# A minibinder against RhaR, side chain by side chain

Our target was RhaR, a helix-turn-helix transcriptional activator from Pseudomonadota, and the sequence may represent just one of its domains. The site was a mostly helical surface with adjoining loops. Every structure and outcome here was computed, and none came from an assay.

Target sequence: MSGSEGRFAEVLAGVTASLGQAHSIDALAERAAMSRRNFTRHFRQATGTSFKQWLLNQRLAHAQGLLEKSAASIDVVAQEAGFGTALSLRQHFRAHLQTSPSAYRKLFRQQLGPVGES

Starting binder, 93 residues: MPLTPDERAARRAAFVREVIARAERDPSFSPADLARYRRTLSNLGEGSGLTPEETLRLLRIDARVQREAARARSPAEYDRIDDERERAYRRAR

This is the structural model for those sequences.
């Protein structure tokens, strides 16, 4: 891929690889060689959602994976997925998935057997 | 016109500023806690209905639990700590 579409795809791949870090629309638009307005419009056309909502969804999916595949504490999961605090992770988890991160992990372990690491 | 996206963002920024200001005066929080909150507190869920005071109570639970989890030695200890955190959150709001 080349041109502005290639830069946009590269920018998104970079965000997905670093969900734990802060991301600003202005910085991402600059990296994509786009104005903020054009980036926001293009982003919605390409993904069907706003950058803020898309990033939240990516972070939730990442947190689910960490809960499923590791014994990391809820605090570590929250930091690595970009929520910063266990409280923030819990609030978004409950709003989106109607369960807590710890309850989610326990249910997953019951279905697939325990993953005994800490 | 009710709240635009910009107005909602401004209200959230004001909320975050109030929580940080209270946390700065609260001896329960370390400088590392405050630095983390300044970076990430905007990630609290929209529409939670929590006041700044309620948010601070929940953050104190996080700060205590994080210290306990750092000393935990087994998966069973992590599970117990997480269960107690969930109960404490429910008691606090």
């Amino acid at each position: 891929m080349s041109g502005s579409e290639g830069r946009f795809a590269e920018v998104l791949a970079g965000v997905t690889a670093s969900l734990g870090q802060a991301h600003s629309i202005d910085a991402l638009a600059e990296r994509a060689a786009m104005s903020r307005r054009n980036f926001t419009r293009h982003f919605r056309q390409a993904t069907g959602t706003s950058f803020k909502q898309w990033l939240l969804n990516q972070r939730l999916a990442h947190a689910q994976g960490l809960l499923e595949k590791s014994a990391a504490s809820i605090d570590v999961v929250a930091q690595e997925a970009g929520f910063g605090t266990a409280l923030s992770l819990r609030q978004h988890f409950r709003a989106h998935l109607q369960t807590s991160p710890s309850a989610y992990r326990k249910l997953f372990r019951q279905q697939l057997g325990p993953v005994g690491e800490s | 016109m009710p709240l635009t996206p910009d107005e909602r963002a401004a209200r959230r920024a004001a909320f975050v500023r109030e929580v940080i200001a209270r946390a700065e005066r609260d001896p329960s929080f370390s400088p590392a806690d405050l630095a983390r909150y300044r970076r990430t507190l905007s990630n609290l869920g929209e529409g939670s209905g929590l006041t700044p005071e309620e948010t601070l109570r929940l953050l104190r639970i996080d700060a205590r639990v994080q210290r306990e989890a750092a000393r935990a030695r087994s998966p069973a200890e992590y599970d117990r700590i997480d269960d107690e955190r969930e109960r404490a959150y429910r008691r606090a709001r």

On the target, a loop from G82 to T85 led into a helix bearing L87, R90 and Q91. Around these lay the acidic D75 and the basic K52, K106 and R109. A script chose the changes, and each trial was compared with the best design so far, which I'll call the incumbent.

## Around the target's D75 and L87

We began with Q66E, in the binder's third helix, where the glutamine rested against the target's D75. With this change applied, predicted binding went down sharply. No reliable pose emerged. Setting a carboxylate beside another acid was a plausible cause.

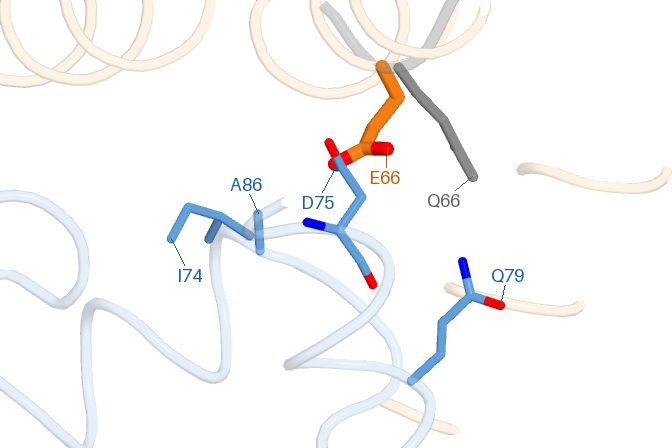
Q66E laid onto the earlier pose near the target's D75 and Q79, with the old side chain gray, the new one orange and target residues blue. These views use one predicted model apiece and draw its polar contacts as dashes; the text counts only contacts that most of the models share.

Next came Y89W, in the fourth helix, where tyrosine lay against the target's L87 and R90. Once tryptophan was introduced, the modelled interaction weakened. The binder could not be placed with confidence, perhaps because the larger ring fitted that space poorly.

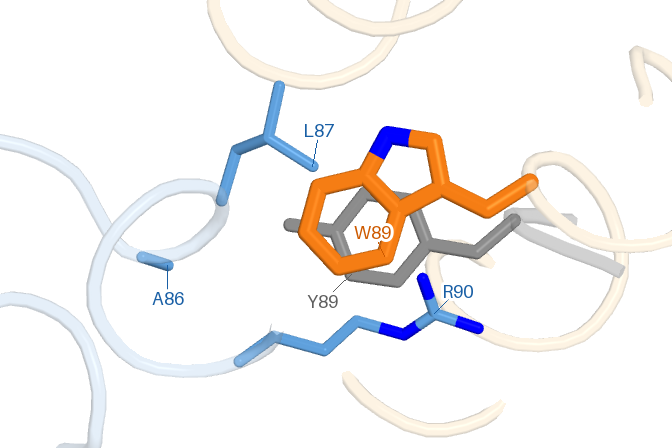
Y89W beside the target's A86, L87 and R90.

L58E replaced a third-helix leucine that also leaned on the target's L87. Carrying it, the predicted complex appeared less stable than the incumbent. The glutamate hydrogen-bonded to the target's Q91, and the pose shifted, moving the binder's T40 from the target's G84 toward T85 and S88. Apparently the new polar contacts did not repay the loss of nonpolar cover over L87.

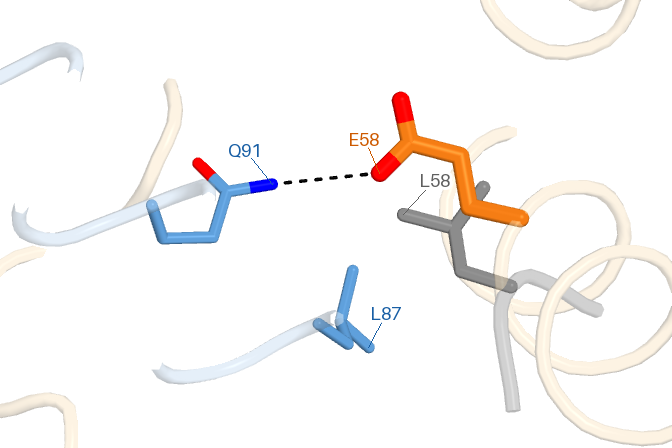
L58E with the target's L87 and Q91.

## The target's loop and the binder's fourth helix

The fourth trial combined N43H, P75V and Y89D. The binder's N43, in its second helix, hydrogen-bonded to the backbone of the target's G82, and through its own backbone to S88 and H92. In the fourth helix, P75 had no lasting contact, while Y89 covered the target's L87 and R90. For this mutant, predicted binding was greatly diminished. It had no dependable pose, and the trial could not tell us which change was responsible.

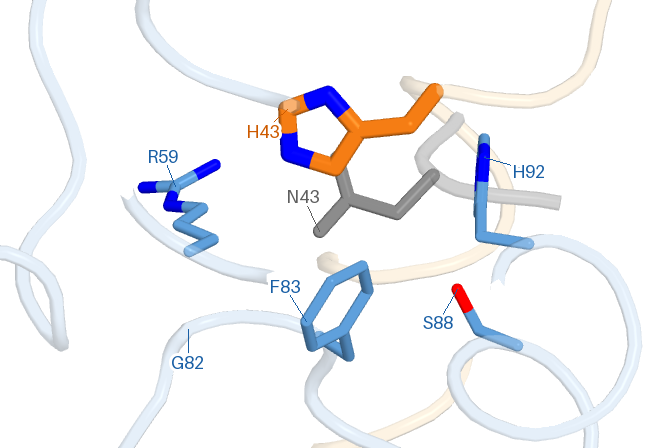
N43H laid onto the earlier pose, near the target's G82, F83, S88 and H92.

S28R, S48G and R85H also came together. Both serines sat in binder loops, S28 without a persistent contact and S48 just grazing the target's Q91, while the fourth-helix R85 formed a salt bridge with the target's D75. The expected effect on affinity was strongly detrimental. No convincing pose remained. Histidine, shorter and mostly neutral, would be a poor substitute in that bridge, though the serine changes may have mattered too.

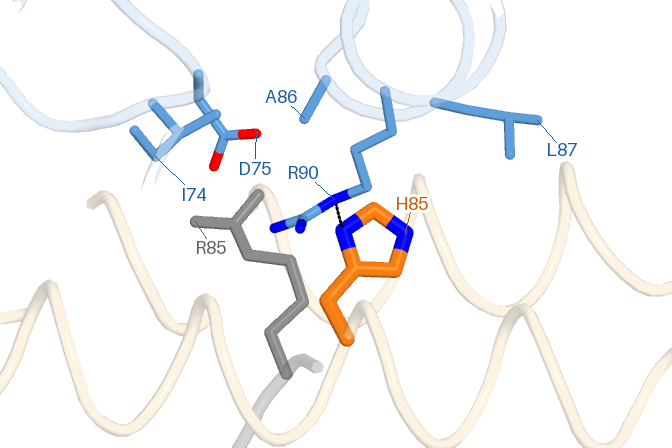
R85H near the target's I74, D75 and R90.

E86D shortened a fourth-helix glutamate that both lay along the target's R90 and formed a salt bridge with it. With aspartate there, computed binding went down. The bridge survived, and the binder's D82 also paired with R90, but the packing was lost and the binder's R85 now sat near that like charge. This suggested that reach mattered as well as charge.

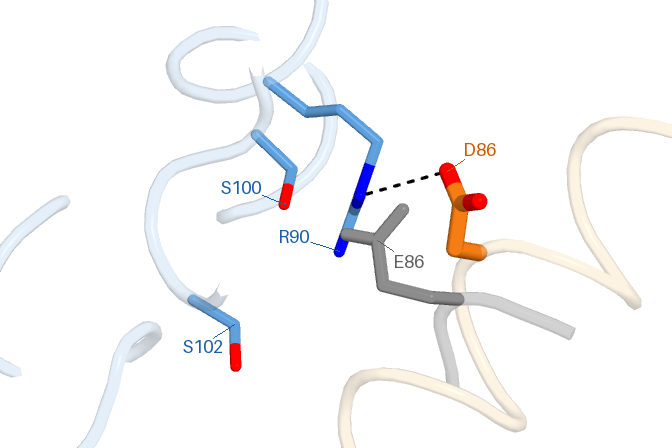
E86D with the target's R90, S100 and S102.

## From the target's G84 to R90 and Q91

The seventh trial brought T40S, G45L and Q66E. The binder's T40, in the second helix, rested on the target's G84. Its loop residue G45 made a backbone hydrogen bond to the target's Q91, and Q66 touched the target's D75. Once these were introduced, the predicted interaction strengthened, and this design became the incumbent.

S40 stayed on the target's G84 and added packing and a hydrogen bond with T85. L45 kept the backbone bond and spread across the target's Q91, H92 and A95, while E66 sat against the like-charged D75. Because Q66E alone had fared so badly, the gain probably came from the other changes. The leucine's new buried surface was an attractive explanation, but it was never tested separately.

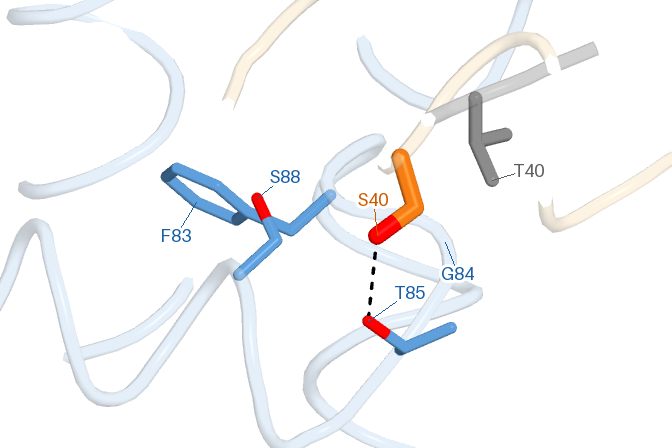
T40S beside the target's G84, T85 and S88.

Then came L50G, E66Q and Y89E. The binder's L50, in a loop, only brushed the target's Q91, E66 faced D75, and Y89 now rested on R90. Carrying these changes, the modelled complex appeared less stable than the incumbent.

Q66 relieved the charge conflict, and E89 formed a salt bridge with the target's R90, but G50 held no contact. Elsewhere, the binder gained contacts with the target's A72, F83 and R90, while its R36 and S40 lost hydrogen bonds to G84 and T85. Losing the aromatic ring or loosening the loop could have outweighed the better charge pairing.

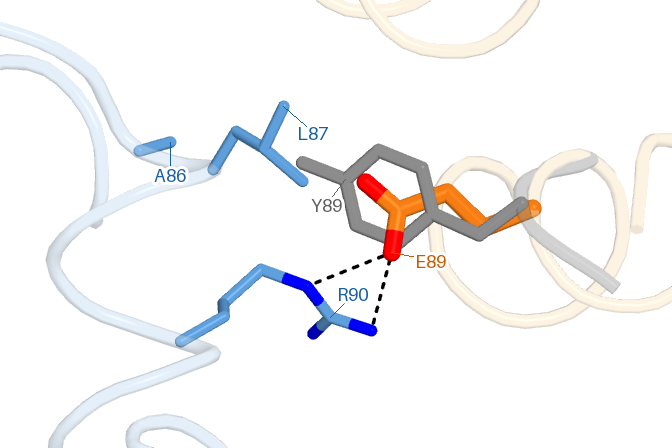
Y89E near the target's A86, L87 and R90.

E86W returned to the glutamate that lay along the target's R90 and paired with its charge. For this mutant, predicted binding was severely diminished. No trustworthy pose was found. Tryptophan added bulk and could make no salt bridge, so together with the aspartate result, this pointed to a need for a long, acidic side chain.

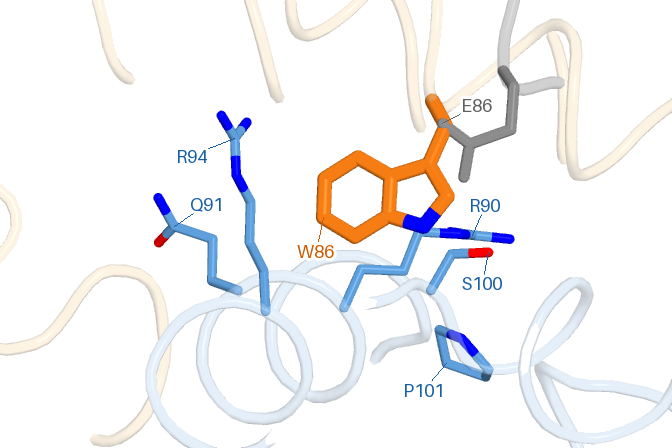
E86W near the target's R90, Q91 and R94.

E66R reversed the charge of the binder residue pressed against the target's acidic D75. The expected effect on affinity was beneficial, and this became the incumbent, retaining S40 and L45.

R66 packed against D75, although no salt bridge appeared. Removing the repulsion was the likeliest reason for the gain. Contacts with the target's loop also rearranged: the binder's N43 regained hydrogen bonds to G82 and S88, its R36 traded a bond to G84 for packing on T85, and its S40 let go of T85.

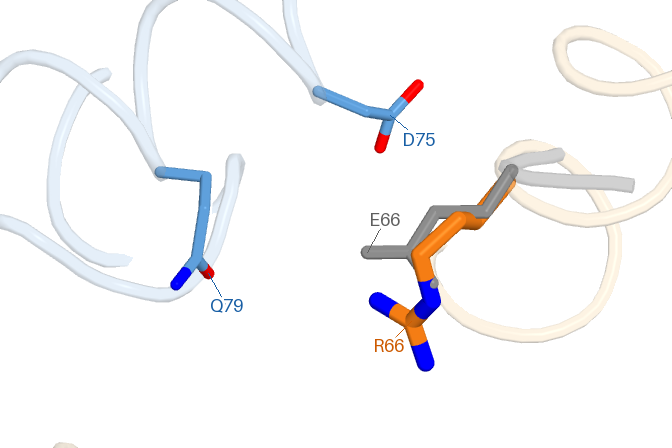
E66R with the target's D75 and Q79.

E84R was another charge reversal, at a fourth-helix position with no sustained target contact. With it applied, predicted binding stayed about flat, and the incumbent stood. The arginine found no partner either, so charge seemed to matter little this far from the target.

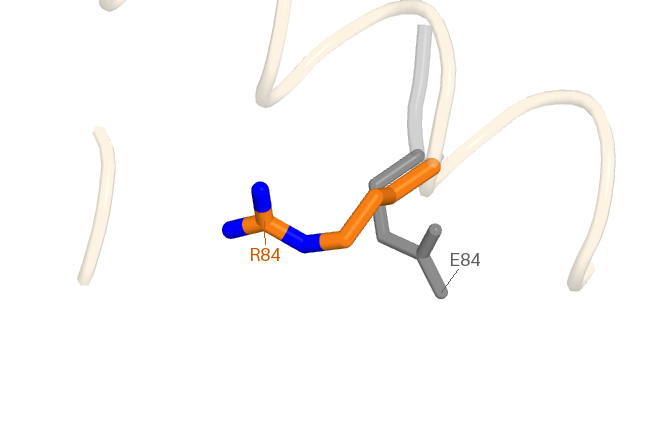
E84R, with no target residue close enough to be drawn.

## Around the target's L87 and T85

L44M altered a binder loop leucine nestled against the target's L87 and S88. Once methionine was introduced, the computed interaction weakened. It kept those contacts and reached the target's Q91, and the binder's E86 gained a salt bridge with R94. But the binder's N43 lost its hydrogen bonds to G82 and S88, and L45 lost its bond to Q91. The longer side chain may have nudged this stretch out of register.

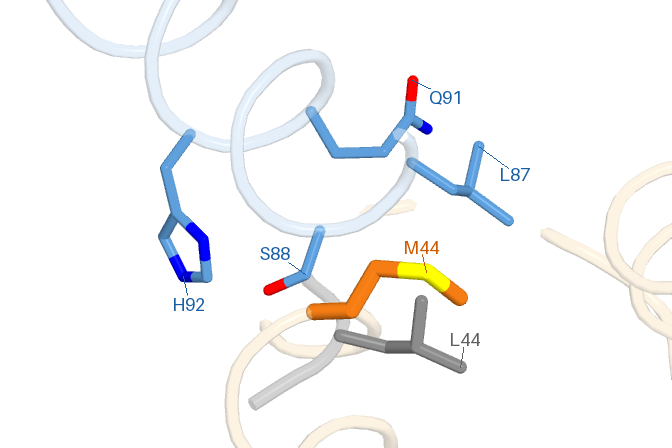
L44M among the target's L87, S88, Q91 and H92.

Y89D was now tried alone, replacing the tyrosine that lay over the target's L87 and R90. Carrying it, the predicted complex appeared far less stable than the incumbent. The model settled on no pose. A nearby arginine was evidently not enough to make an acid suitable. With tryptophan also disfavored, the position seemed to prefer a ring of tyrosine's size.

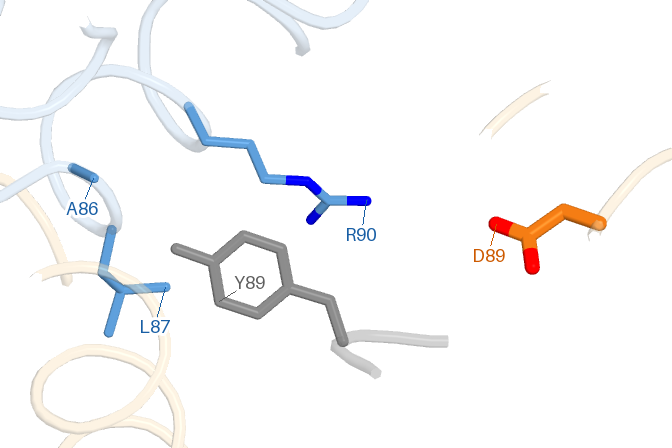
Y89D laid onto the earlier pose, near the target's A86, L87 and R90.

T55I changed a third-helix threonine that only skimmed the target's L87. For this mutant, modelled binding was greatly diminished. Isoleucine made no stable contact, and the binder's N43 and L45 lost the same hydrogen bonds as with L44M. The threonine may have helped support that stretch, but its own faint contact did not explain so large a drop.

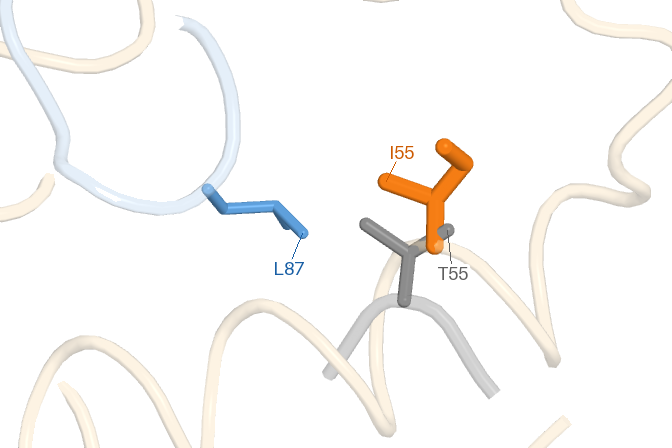
T55I beside the target's L87.

Y37L replaced a second-helix tyrosine resting on the target's T85. Essentially no effect on affinity was expected, and the incumbent stayed. Leucine hardly reached T85, and the binder's R36 lost its packing there, while its R12 was no longer near the target's like-charged K52. Either the tyrosine contributed little, or these small effects cancelled.

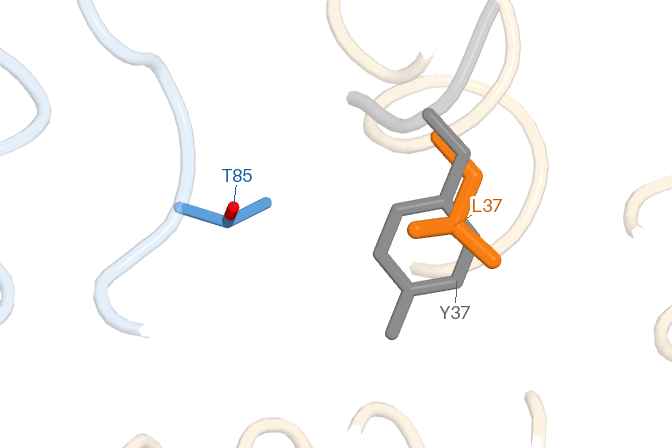
Y37L beside the target's T85.

## The target's charged flanks

D79E lengthened a fourth-helix aspartate that formed a salt bridge with the target's R109. With glutamate there, predicted binding went down. It lay against the target's K106 and gave up the bridge. The binder's D62 gained a hydrogen bond to the backbone of the target's A86, but L45 lost its hold on Q91. Here the shorter acid seemed better matched to its partner.

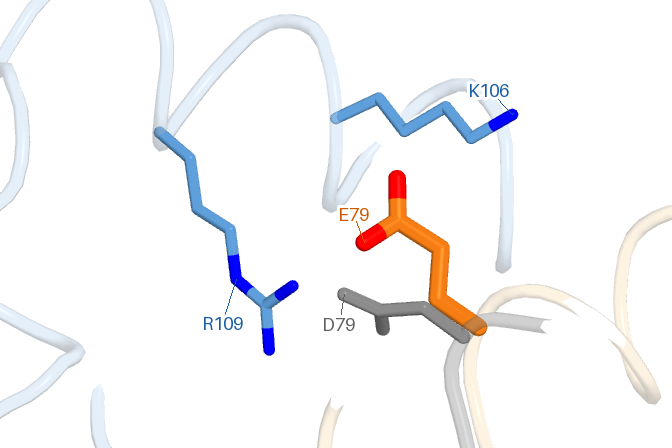
D79E with the target's K106 and R109.

V65A trimmed a third-helix valine that only just met the target's D75. Once it was introduced, the modelled interaction strengthened, making this the incumbent. Alanine touched D75 just as lightly, and the binder's R12 no longer sat near the target's K52. That separation also occurred with Y37L without a net gain, so the contacts offered no clear explanation. Alanine's preference for helices may have helped.

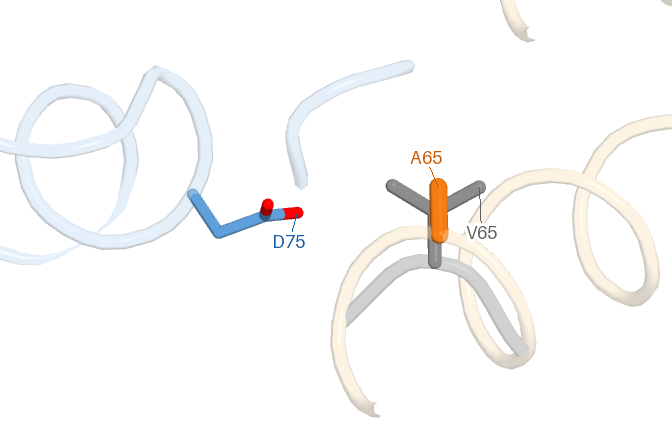
V65A near the target's D75.

## What this surface asks of a binder

That design was the best overall. It carried T40S, G45L, V65A and Q66R relative to the start, had a confidently modelled interface, and was predicted to bind far better.

Final binder: MPLTPDERAARRAAFVREVIARAERDPSFSPADLARYRRSLSNLLEGSGLTPEETLRLLRIDARARREAARARSPAEYDRIDDERERAYRRAR

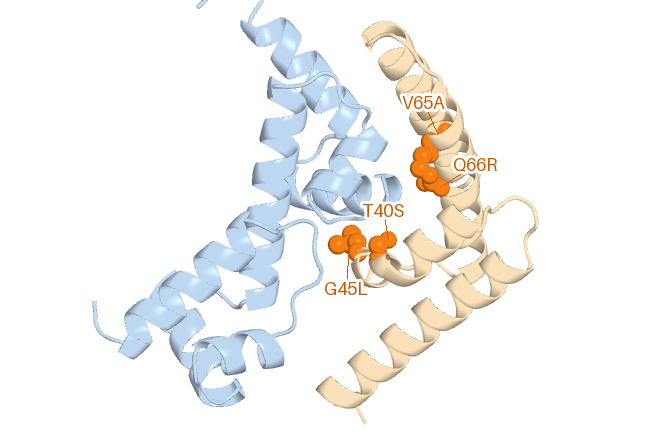
The final complex, with the target pale blue, the binder pale orange and side chains that differ from the start as orange spheres.

The predictions favored nonpolar cover over the target's L87, supplied by the binder's L44, L58 and L59. They favored the design with leucine at binder position 45, lying across the target's Q91, H92 and A95. Beside it, the binder's N43 hydrogen-bonded to the target's backbone at G82 and F83, and changes that disturbed this stretch, L44M and T55I, fared poorly.

At the charged patches, the predictions favored opposite charges of suitable length. The binder's R66 and R85 faced the target's D75, its long E86 met R90 with Y89 alongside, and its short D79 met R109. The binder's D83 and E46 paired with the target's K106 and K52, though neither was varied.

On the binder, the predictions argued against an acid at position 58 or 66, swapping aspartate and glutamate at 79 or 86, tryptophan at 86, and replacing Y89. Alanine was preferred to valine at 65, while positions 37 and 84 tolerated the changes tried.